Engineer: The target is a bacterial ferredoxin–NADP reductase: MAAYNTEKVLSVQHWNDSLFSFTTTRDDALRFENGQFVMIGLEVEGKPLMRAYSIVSPNYAEHLEFFSIKVPNGPLTSRLQHLKVGDDILVSRKPTGTLLLSDLKPGKHLYLLSTGTGLAPFISLIQDPEAYEQYDKIILVHGVRRVNDLAYEDFITKELPNNEFFGEEVRNKLIYYPTVTREPFKNSGRLTDLMENGKLFADIGLPPLNPETDRAMLCGSPAMLEDTCRVLDAAGLKVSERIGDVGDYVIERAFAEK

The starting binder is a nanobody, numbered sequentially along its chain, as is the target: QVQLQESGGGLVQPGGSLRLSCAASGFTLRDYTMYWVRQAPGEGREWVSVIFQFGDLIYYADSVKGRFTIARDNVKNTLYLLMDSLKSDDTAVYYCAAEEGYIQQDVGEIHWGQGTQVTVSS

Co-folded model of the target and the binder:
């Protein structure tokens, strides 16, 4: 039995020279929790070339969606960026990952803390009705280098609040907080600096981090994870050590760093 | 530091078998995509087998399918290549390699072992 399915590309959107998204068909048997990733890839010179990608679409969608960086000389992304509708793409059958609502203690505020393409799993999670049932506020922080890198901004601010089934909860509970480090912007700086100096909390109208009420998910570069874990730990939040352990926050570690 | 050390090469007759080992240190082997690659004299490197992160995806080059088996032991942090029905065409230096990468990024450094010689001759 093949460890992956061959799916078809349904759409491609290029956000800028560095970022793109695409959608694919989805095998009927694929089951995942929002926040998880799969391996996707292409056959190159008779060998599958596969990389881990968070599933951007929610687990109830009939399609899959993926969000990718375009790395110069990237073995996979130098080819993926040229995908067209109808092209084949390989998708593994076994989702996995640490960004699970079930691994968080009950709480009032859920912070989804991302940089760059680390946004991807959180687009899936903000489409999960269960997240809005469990939390009073969901705070999606997205740190990028330039304003042009704020992918999914219209989806987050315009489409999702008008969702037929849970749009009212989105409007009442979802707070989108984009930050930019290399250009002028209303929220300038690294998300960790904005948390430490209190600006993030003042801007969103919430108290400083409180381990009794606050939960978090982190997805981004190794440097971002290290710095953000330090901020959360100093505030008294405790990490879930592994899949199935319940904690105050979860992180998606880079596969390479382990 | 990421380090890879191959062993288990040697001289074998056609039709024989060998087991290559690649001991890894400085990283958790399960979290990397692991390769066996070979280089025959005067030729470029040819991939032989790959086992992707978390061990669910395994592929072989057509030239070795059905004869070679890649496996890993996460407790010993060691990658294996079980080679059966060896042919003279399998003579090469065999390298293991580890490819670094993480979610949503395609940046991967490849770390190579020193290689182990496999010679198939009567």
């Amino acid at each position: 039995m093949a460890a992956y399915n061959t799916e078809k590309v349904l759409s491609v959107q290029h956000w800028n020279d560095s970022l793109f998204s695409f959608t694919t068909t989805r095998d009927d048997a694929l089951r995942f929790e929002n926040g998880q990733f799969v391996m996707i890839g292409l056959e190159v010179e008779g060998k599958p070339l596969m990389r881990a990608y968070s599933i951007v679409s929610p687990n109830y969608a009939e399609h899959l969606e993926f969000f990718s960086i375009k790395v110069p000389n990237g073995p996979l992304t130098s080819r993926l960026q040229h995908l067209k509708v109808g092209d084949d793409i390989l998708v593994s059958r076994k989702p996995t990952g640490t960004l699970l609502l079930s691994d968080l203690k009950p709480g009032k505020h859920l912070y989804l803390l991302s940089t760059g393409t680390g946004l991807a799993p959180f687009i899936s999670l903000i489409q999960d009705p269960e997240a809005y049932e469990q939390y009073d506020k969901i705070i999606l922080v997205h740190g990028v280098r330039r304003v042009n890198d704020l992918a999914y901004e219209d989806f987050i601010t315009k489409e999702l609040p008008n969702n037929e089934f849970f749009g009212e909860e989105v409007r009442n509970k979802l707070i989108y907080y984009p930050t930019v480090t290399r250009e002028p912007f209303k929220n300038s700086g690294r998300l960790t600096d904005l948390m430490e100096n209190g600006k993030l909390f003042a801007d969103i109208g919430l108290p400083p981090l409180n381990p009794e009420t606050d939960r978090a998910m982190l997805c981004g570069s190794p440097a971002m994870l290290e710095d953000t874990c330090r901020v959360l730990d100093a505030a008294g939040l405790k990490v879930s050590e592994r899949i199935g352990d319940v904690g105050d926050y979860v992180i998606e570690r880079a596969f390479a760093e382990k | 530091q990421v380090q890879l050390q191959e062993s288990g090469g040697g001289l074998v007759q056609p039709g024989g078998s060998l087991r290559l080992s690649c001991a890894a240190s400085g990283f958790t082997l399960r979290d990397y995509t692991m390769y066996w690659v070979r280089q025959a004299p005067g030729e470029g490197r040819e991939w032989v087998s790959v086992i992707f992160q978390f061990g669910d995806l395994i592929y072989y080059a057509d030239s070795v399918k059905g004869r070679f088996t890649i496996a890993r032991d996460n407790v010993k942090n060691t990658l294996y290549l079980l080679m059966d029905s060896l042919k003279s065409d399998d003579t090469a230096v065999y390298y293991c390699a580890a490819e670094e990468g993480y979610i949503q990024q395609d940046v991967g450094e490849i770390h190579w072992g020193q290689g182990t010689q496999v010679t198939v001759s009567s």

What does the site look like?

Analyst: All structures and binding outcomes here are predictions, with no experiment behind them. The binder's CDR2 lays F52, F54, L57 and Y59 over a hydrophobic target patch that includes F37, M39, P48 and M50. In CDR3, I103 and Q104 sit by the target strand around A52, while E99 and D106 form salt bridges with target R51. Each trial builds on the best design so far, the baseline.

Engineer: Are F52→Y and I103→L bad news for binding?

Analyst: Neither good nor bad: predicted binding is similar, so the baseline stays. Binder Y52 touches target M39 and M50, as the phenylalanine does. L103 keeps the isoleucine's contacts and adds backbone hydrogen bonds with target R253 and F255, without a net benefit.

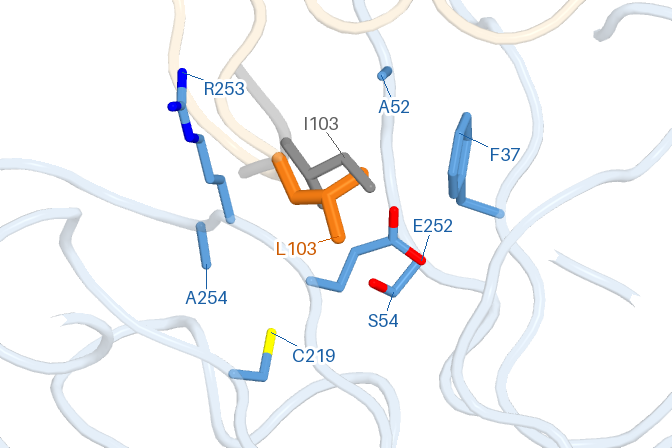
I103→L near target F37, A52 and E252, with the old side chain gray, the new one orange and target residues blue. Each close-up shows one of several predicted models, with close polar atoms joined by dashes; some don't hold up in repeat predictions, and the text doesn't count them.

Engineer: My colleague thinks D31→F with Y102→F binds more poorly. Is that true?

Analyst: Yes, predicted binding is far poorer. Binder D31 has no steady target contact, while Y102 rests on target P222 and A254. The variant has no reliable pose, so contacts cannot show whether losing the charge or the hydroxyl matters.

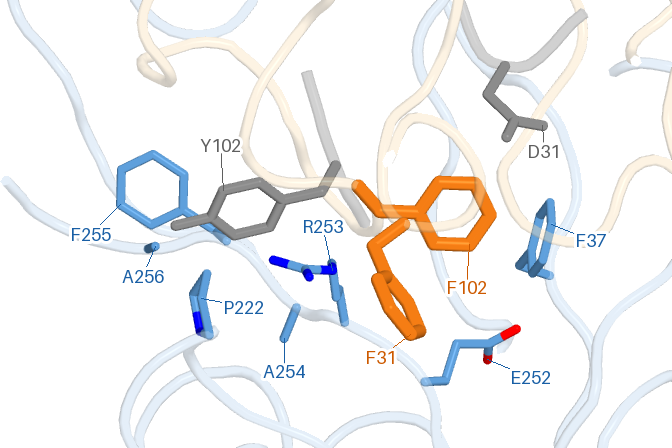
Y102→F and D31→F, with target P222, A254 and F255.

Engineer: Does the variant with Y59→L and D106→Y lose affinity?

Analyst: Yes, the predicted loss is large, and no convincing pose emerges. Binder Y59 lies against target Y4 and P48. D106 pairs with target R51 and hydrogen-bonds to the backbone of helical L76 and T77. A bulky, neutral tyrosine probably cannot replace that carboxylate, though either change could contribute.

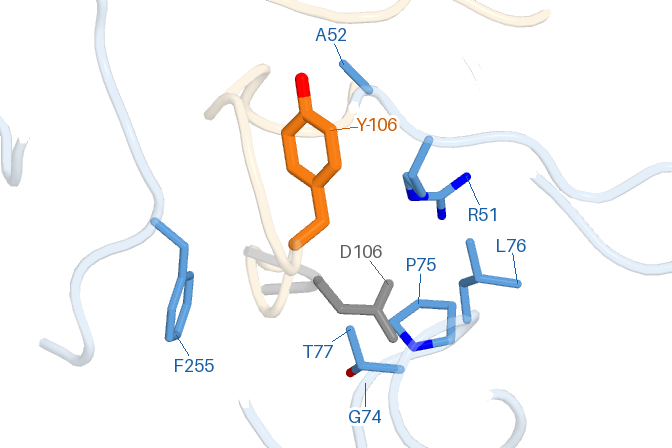
D106→Y beside target R51, L76 and T77.

Engineer: Are Y102→G and I110→L bad news?

Analyst: No, they are good news for predicted binding, and both enter the baseline. Binder G102 only grazes target A52 and A254, giving up the ring's packing, and position 110 has no steady contact either way. Glycine may let the loop settle more comfortably, but the contacts do not explain the gain.

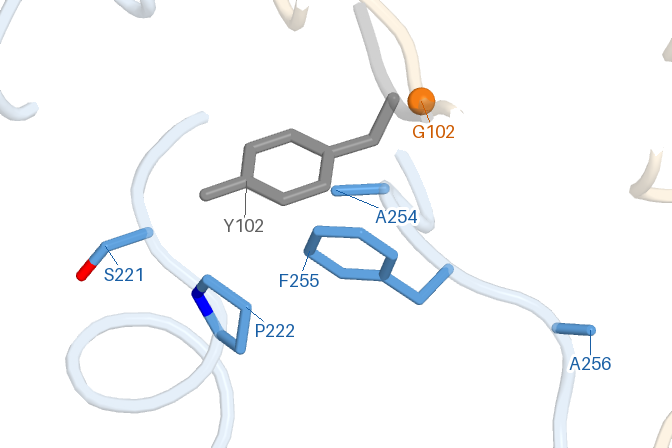
Y102→G near target P222, A254 and F255.

Engineer: Is my colleague right to expect poorer binding from T28→R, Q53→I, G102→I and D106→Q?

Analyst: Yes, it is predicted to be much poorer, with no dependable pose. In the baseline, binder T28 brushes target E257, Q53 touches M39, and D106 engages R51 and the helix. Removing that charge is a plausible cause, as is a branched side chain at 102, but neither is isolated.

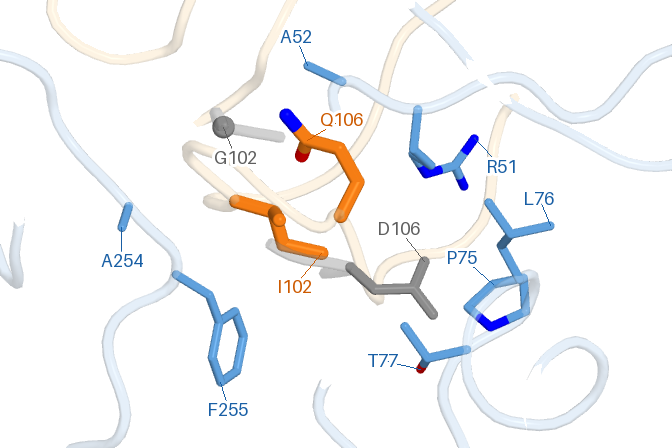
D106→Q and G102→I, with target R51, L76, T77 and A254.

Engineer: Do F52→Y, I103→L and Q104→G cost affinity?

Analyst: Yes, modelled affinity falls. Binder G104 keeps the backbone bond to target A52 but loses the glutamine's packing against Y53 and T117 and its bonds to S54 and F67. The pose shifts, taking binder Y52 from the methionine patch to target A52, while L103 gains backbone bonds. Those two changes are neutral together on the starting design, so suspicion falls on Q104→G.

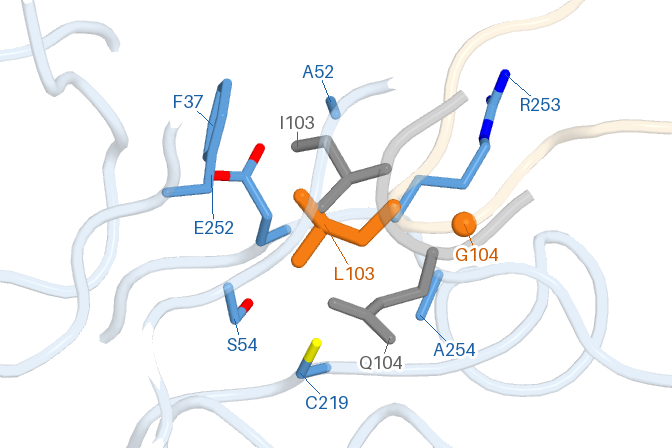
I103→L and Q104→G near target F37, A52 and S54.

Engineer: Are L29→V, F52→Y and G101→T bad for binding?

Analyst: No, predicted binding is about the same, and none is kept. Binder Y52 adds hydrogen bonds to the backbone of target P48 and M50. T101 leans on target R51, whereas the glycine skims A254 and F255, and position 29 stays out of steady contact. The added contacts bring no clear advantage.

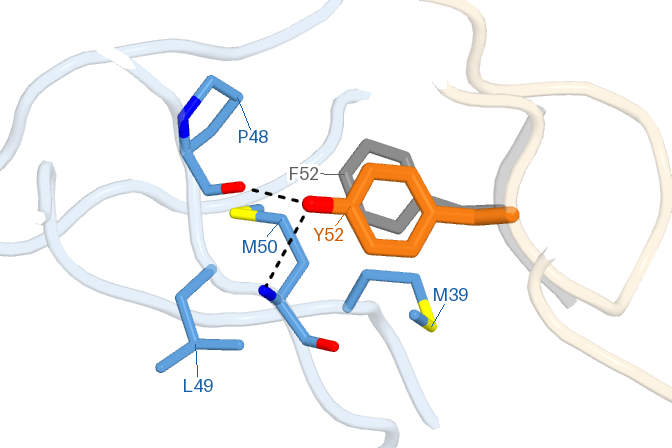
F52→Y beside target M39, P48 and M50.

Engineer: My colleague expects T28→S, T33→S, F52→Y and E109→I to weaken binding. Do they?

Analyst: No, binding is predicted to be stronger, and all four join the baseline. Binder Y52 again bonds to the backbone of target P48 and M50, while S28, S33 and I109 make no steady contact. Elsewhere, binder F54 gains target M39 as Q53 loses it, and L57 reaches target S92. The hydroxyl may help, but the same bonds accompany a neutral result in the previous trial.

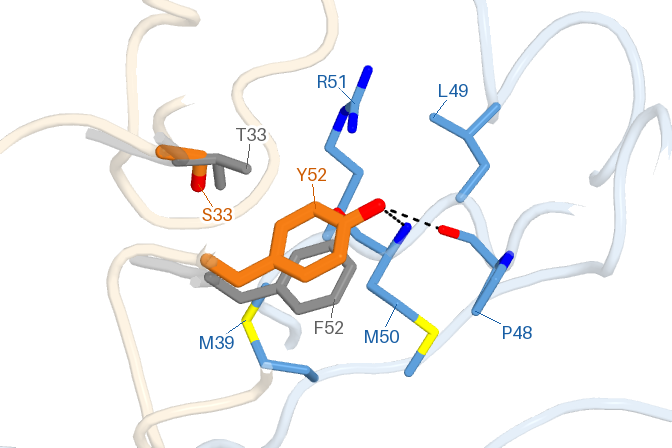
F52→Y and T33→S, with target M39, P48, M50 and R51.

Engineer: Does the variant with Y52→R, I103→F, V107→A and G108→R lose affinity?

Analyst: Yes, predicted affinity drops sharply, and the pose is uncertain. In the baseline, binder Y52 covers the target methionines, I103 fits against F37, A52 and E252, and V107 and G108 skim P75. Arginine may suit neither the hydrophobic patch nor position 108, close to target R51, and phenylalanine may be too bulky at 103.

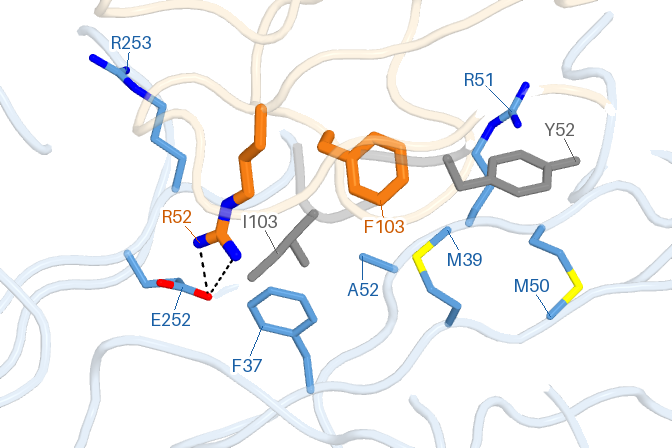
I103→F and Y52→R near target F37, M39, M50 and E252.

Engineer: Are Y52→F, E100→R and G102→Y bad news?

Analyst: Yes, very bad news for computed binding. Binder F52 keeps the methionine contacts but loses the hydroxyl's bonds. R100 newly touches target E257, and Y102 meets target F255 where the glycine has hardly any contact. This fits a preference for glycine at 102 without proving it.

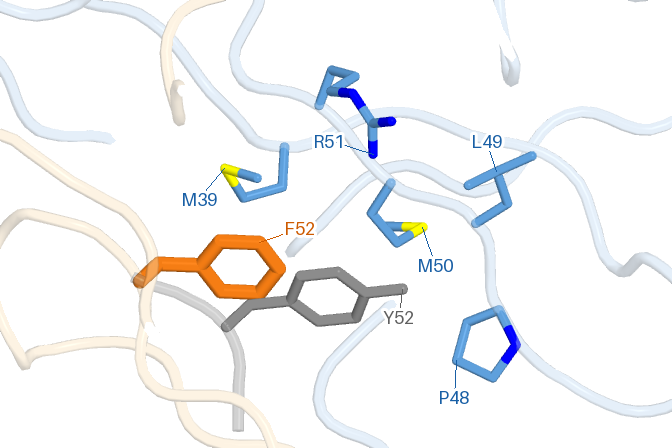
Y52→F beside target M39, P48 and M50.

Engineer: Is it true, as my colleague thinks, that G55→A, D56→N, G101→A and I103→Q bind more poorly?

Analyst: Yes, the prediction agrees. Binder positions 55 and 56 lose a faint touch on target K94, and 101 still has no steady contact. Q103 keeps target F37 but trades packing against A52 and E252 for hydrogen bonds with S54, E252 and F255. Those may not repay the cost of burying a polar amide.

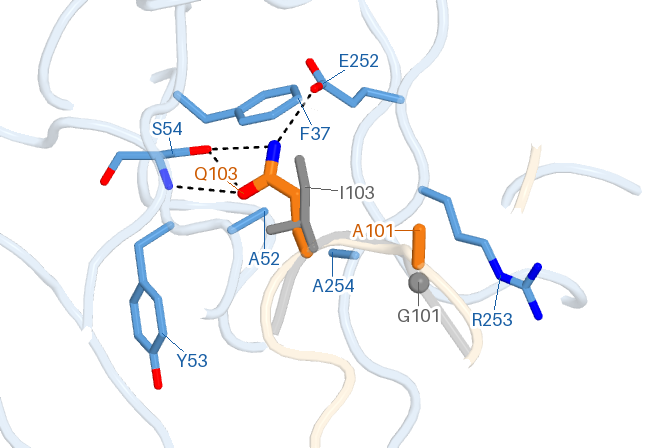
I103→Q and G101→A, with target F37, S54 and E252.

Engineer: Is affinity lost with Y52→F, E100→R and Q104→N?

Analyst: Yes, expected affinity is lower. Binder F52 again lacks the hydroxyl's bonds, and position 100 has no steady contact before or after. N104 keeps target A52 and Y53 and gains F255, but loses S68, T117 and the bonds to F67 and I69. Asparagine may be too short, though the accompanying changes could also explain the loss.

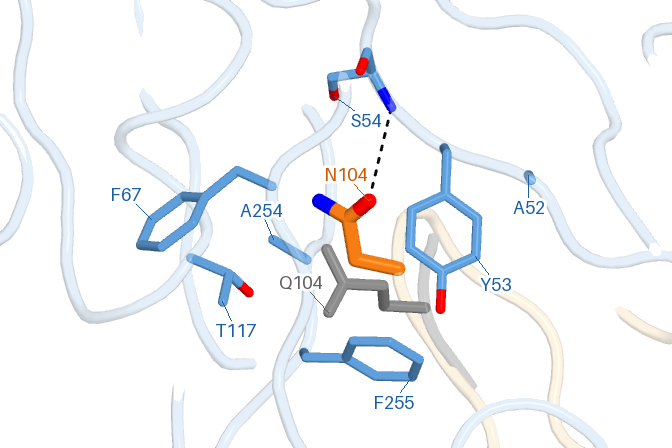
Q104→N among target A52, Y53, F67 and T117.

Engineer: Do R30→S, F54→Y and I103→L spell trouble?

Analyst: No, predicted binding improves, and all three enter the baseline. Binder position 30 has no steady contact either way, and Y54 keeps the phenylalanine's partners. L103 adds packing against target Y53 and A254 and a backbone bond with F255. Leucine may fit better here, but it also appears in a neutral trial and a losing one, so context or the other changes may matter.

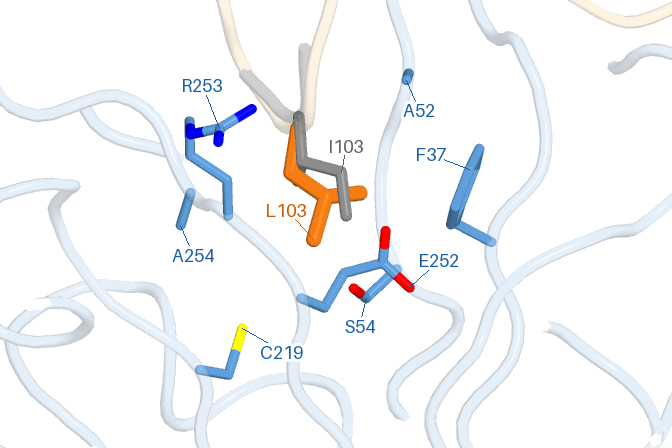
I103→L near target F37, A52, E252 and A254.

Engineer: My colleague suspects that E99→Q, L103→M, Q105→I and G108→V weaken binding. Is that so?

Analyst: Yes, predicted binding is far weaker, with no trustworthy pose. In the baseline, three of these binder residues meet target R51: E99 by a salt bridge, Q105 by a backbone hydrogen bond and G108 only lightly. Losing the charge or disturbing the packing of binder L103 could be responsible.

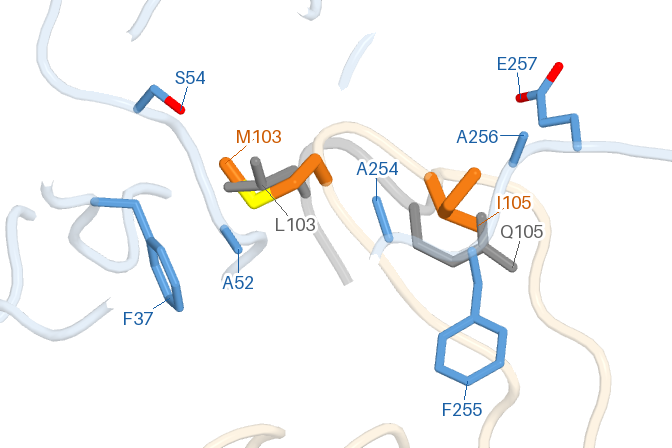
L103→M and Q105→I, with target F37, A52 and F255.

Engineer: Which design comes out best overall?

Analyst: The baseline that takes in R30→S, F54→Y and I103→L: QVQLQESGGGLVQPGGSLRLSCAASGFSLSDYSMYWVRQAPGEGREWVSVIYQYGDLIYYADSVKGRFTIARDNVKNTLYLLMDSLKSDDTAVYYCAAEEGGLQQDVGILHWGQGTQVTVSS

It also carries T28→S, T33→S, F52→Y, Y102→G, E109→I and I110→L. It is predicted to bind far better than the start, with moderate confidence in its interface.

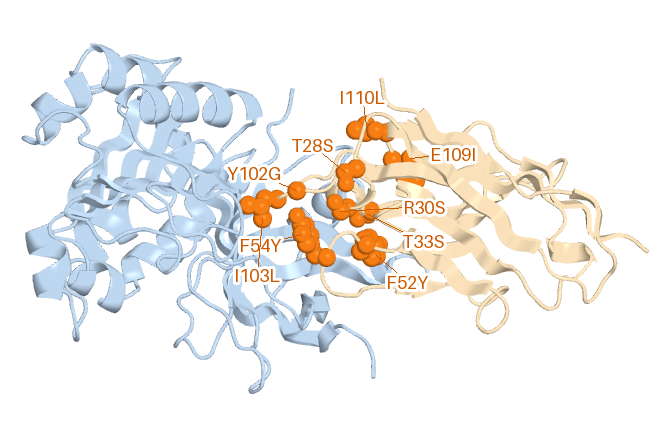
The final complex, with the target pale blue, the binder pale orange and side chains that differ from the start as orange spheres.

Engineer: What does this target want from a binder?

Analyst: The predictions favor aromatic and hydrophobic side chains at binder 52, 54, 57 and 59 over target F37, M39, P48 and M50, with a tyrosine at 52 reaching the backbone. In CDR3 they favor glycine at 102, an aliphatic residue such as leucine at 103, and a glutamine at 104 that reaches the backbone of target F67. Acids at 99 and 106 hold target R51, and D106 also bonds to the helix at L76 and T77.

Because the changes come in groups, these preferences are inferences. The predictions argue against neutralizing either acid, shortening 104, restoring bulk at 102, placing glutamine or phenylalanine at 103, or putting arginine on the methionine patch.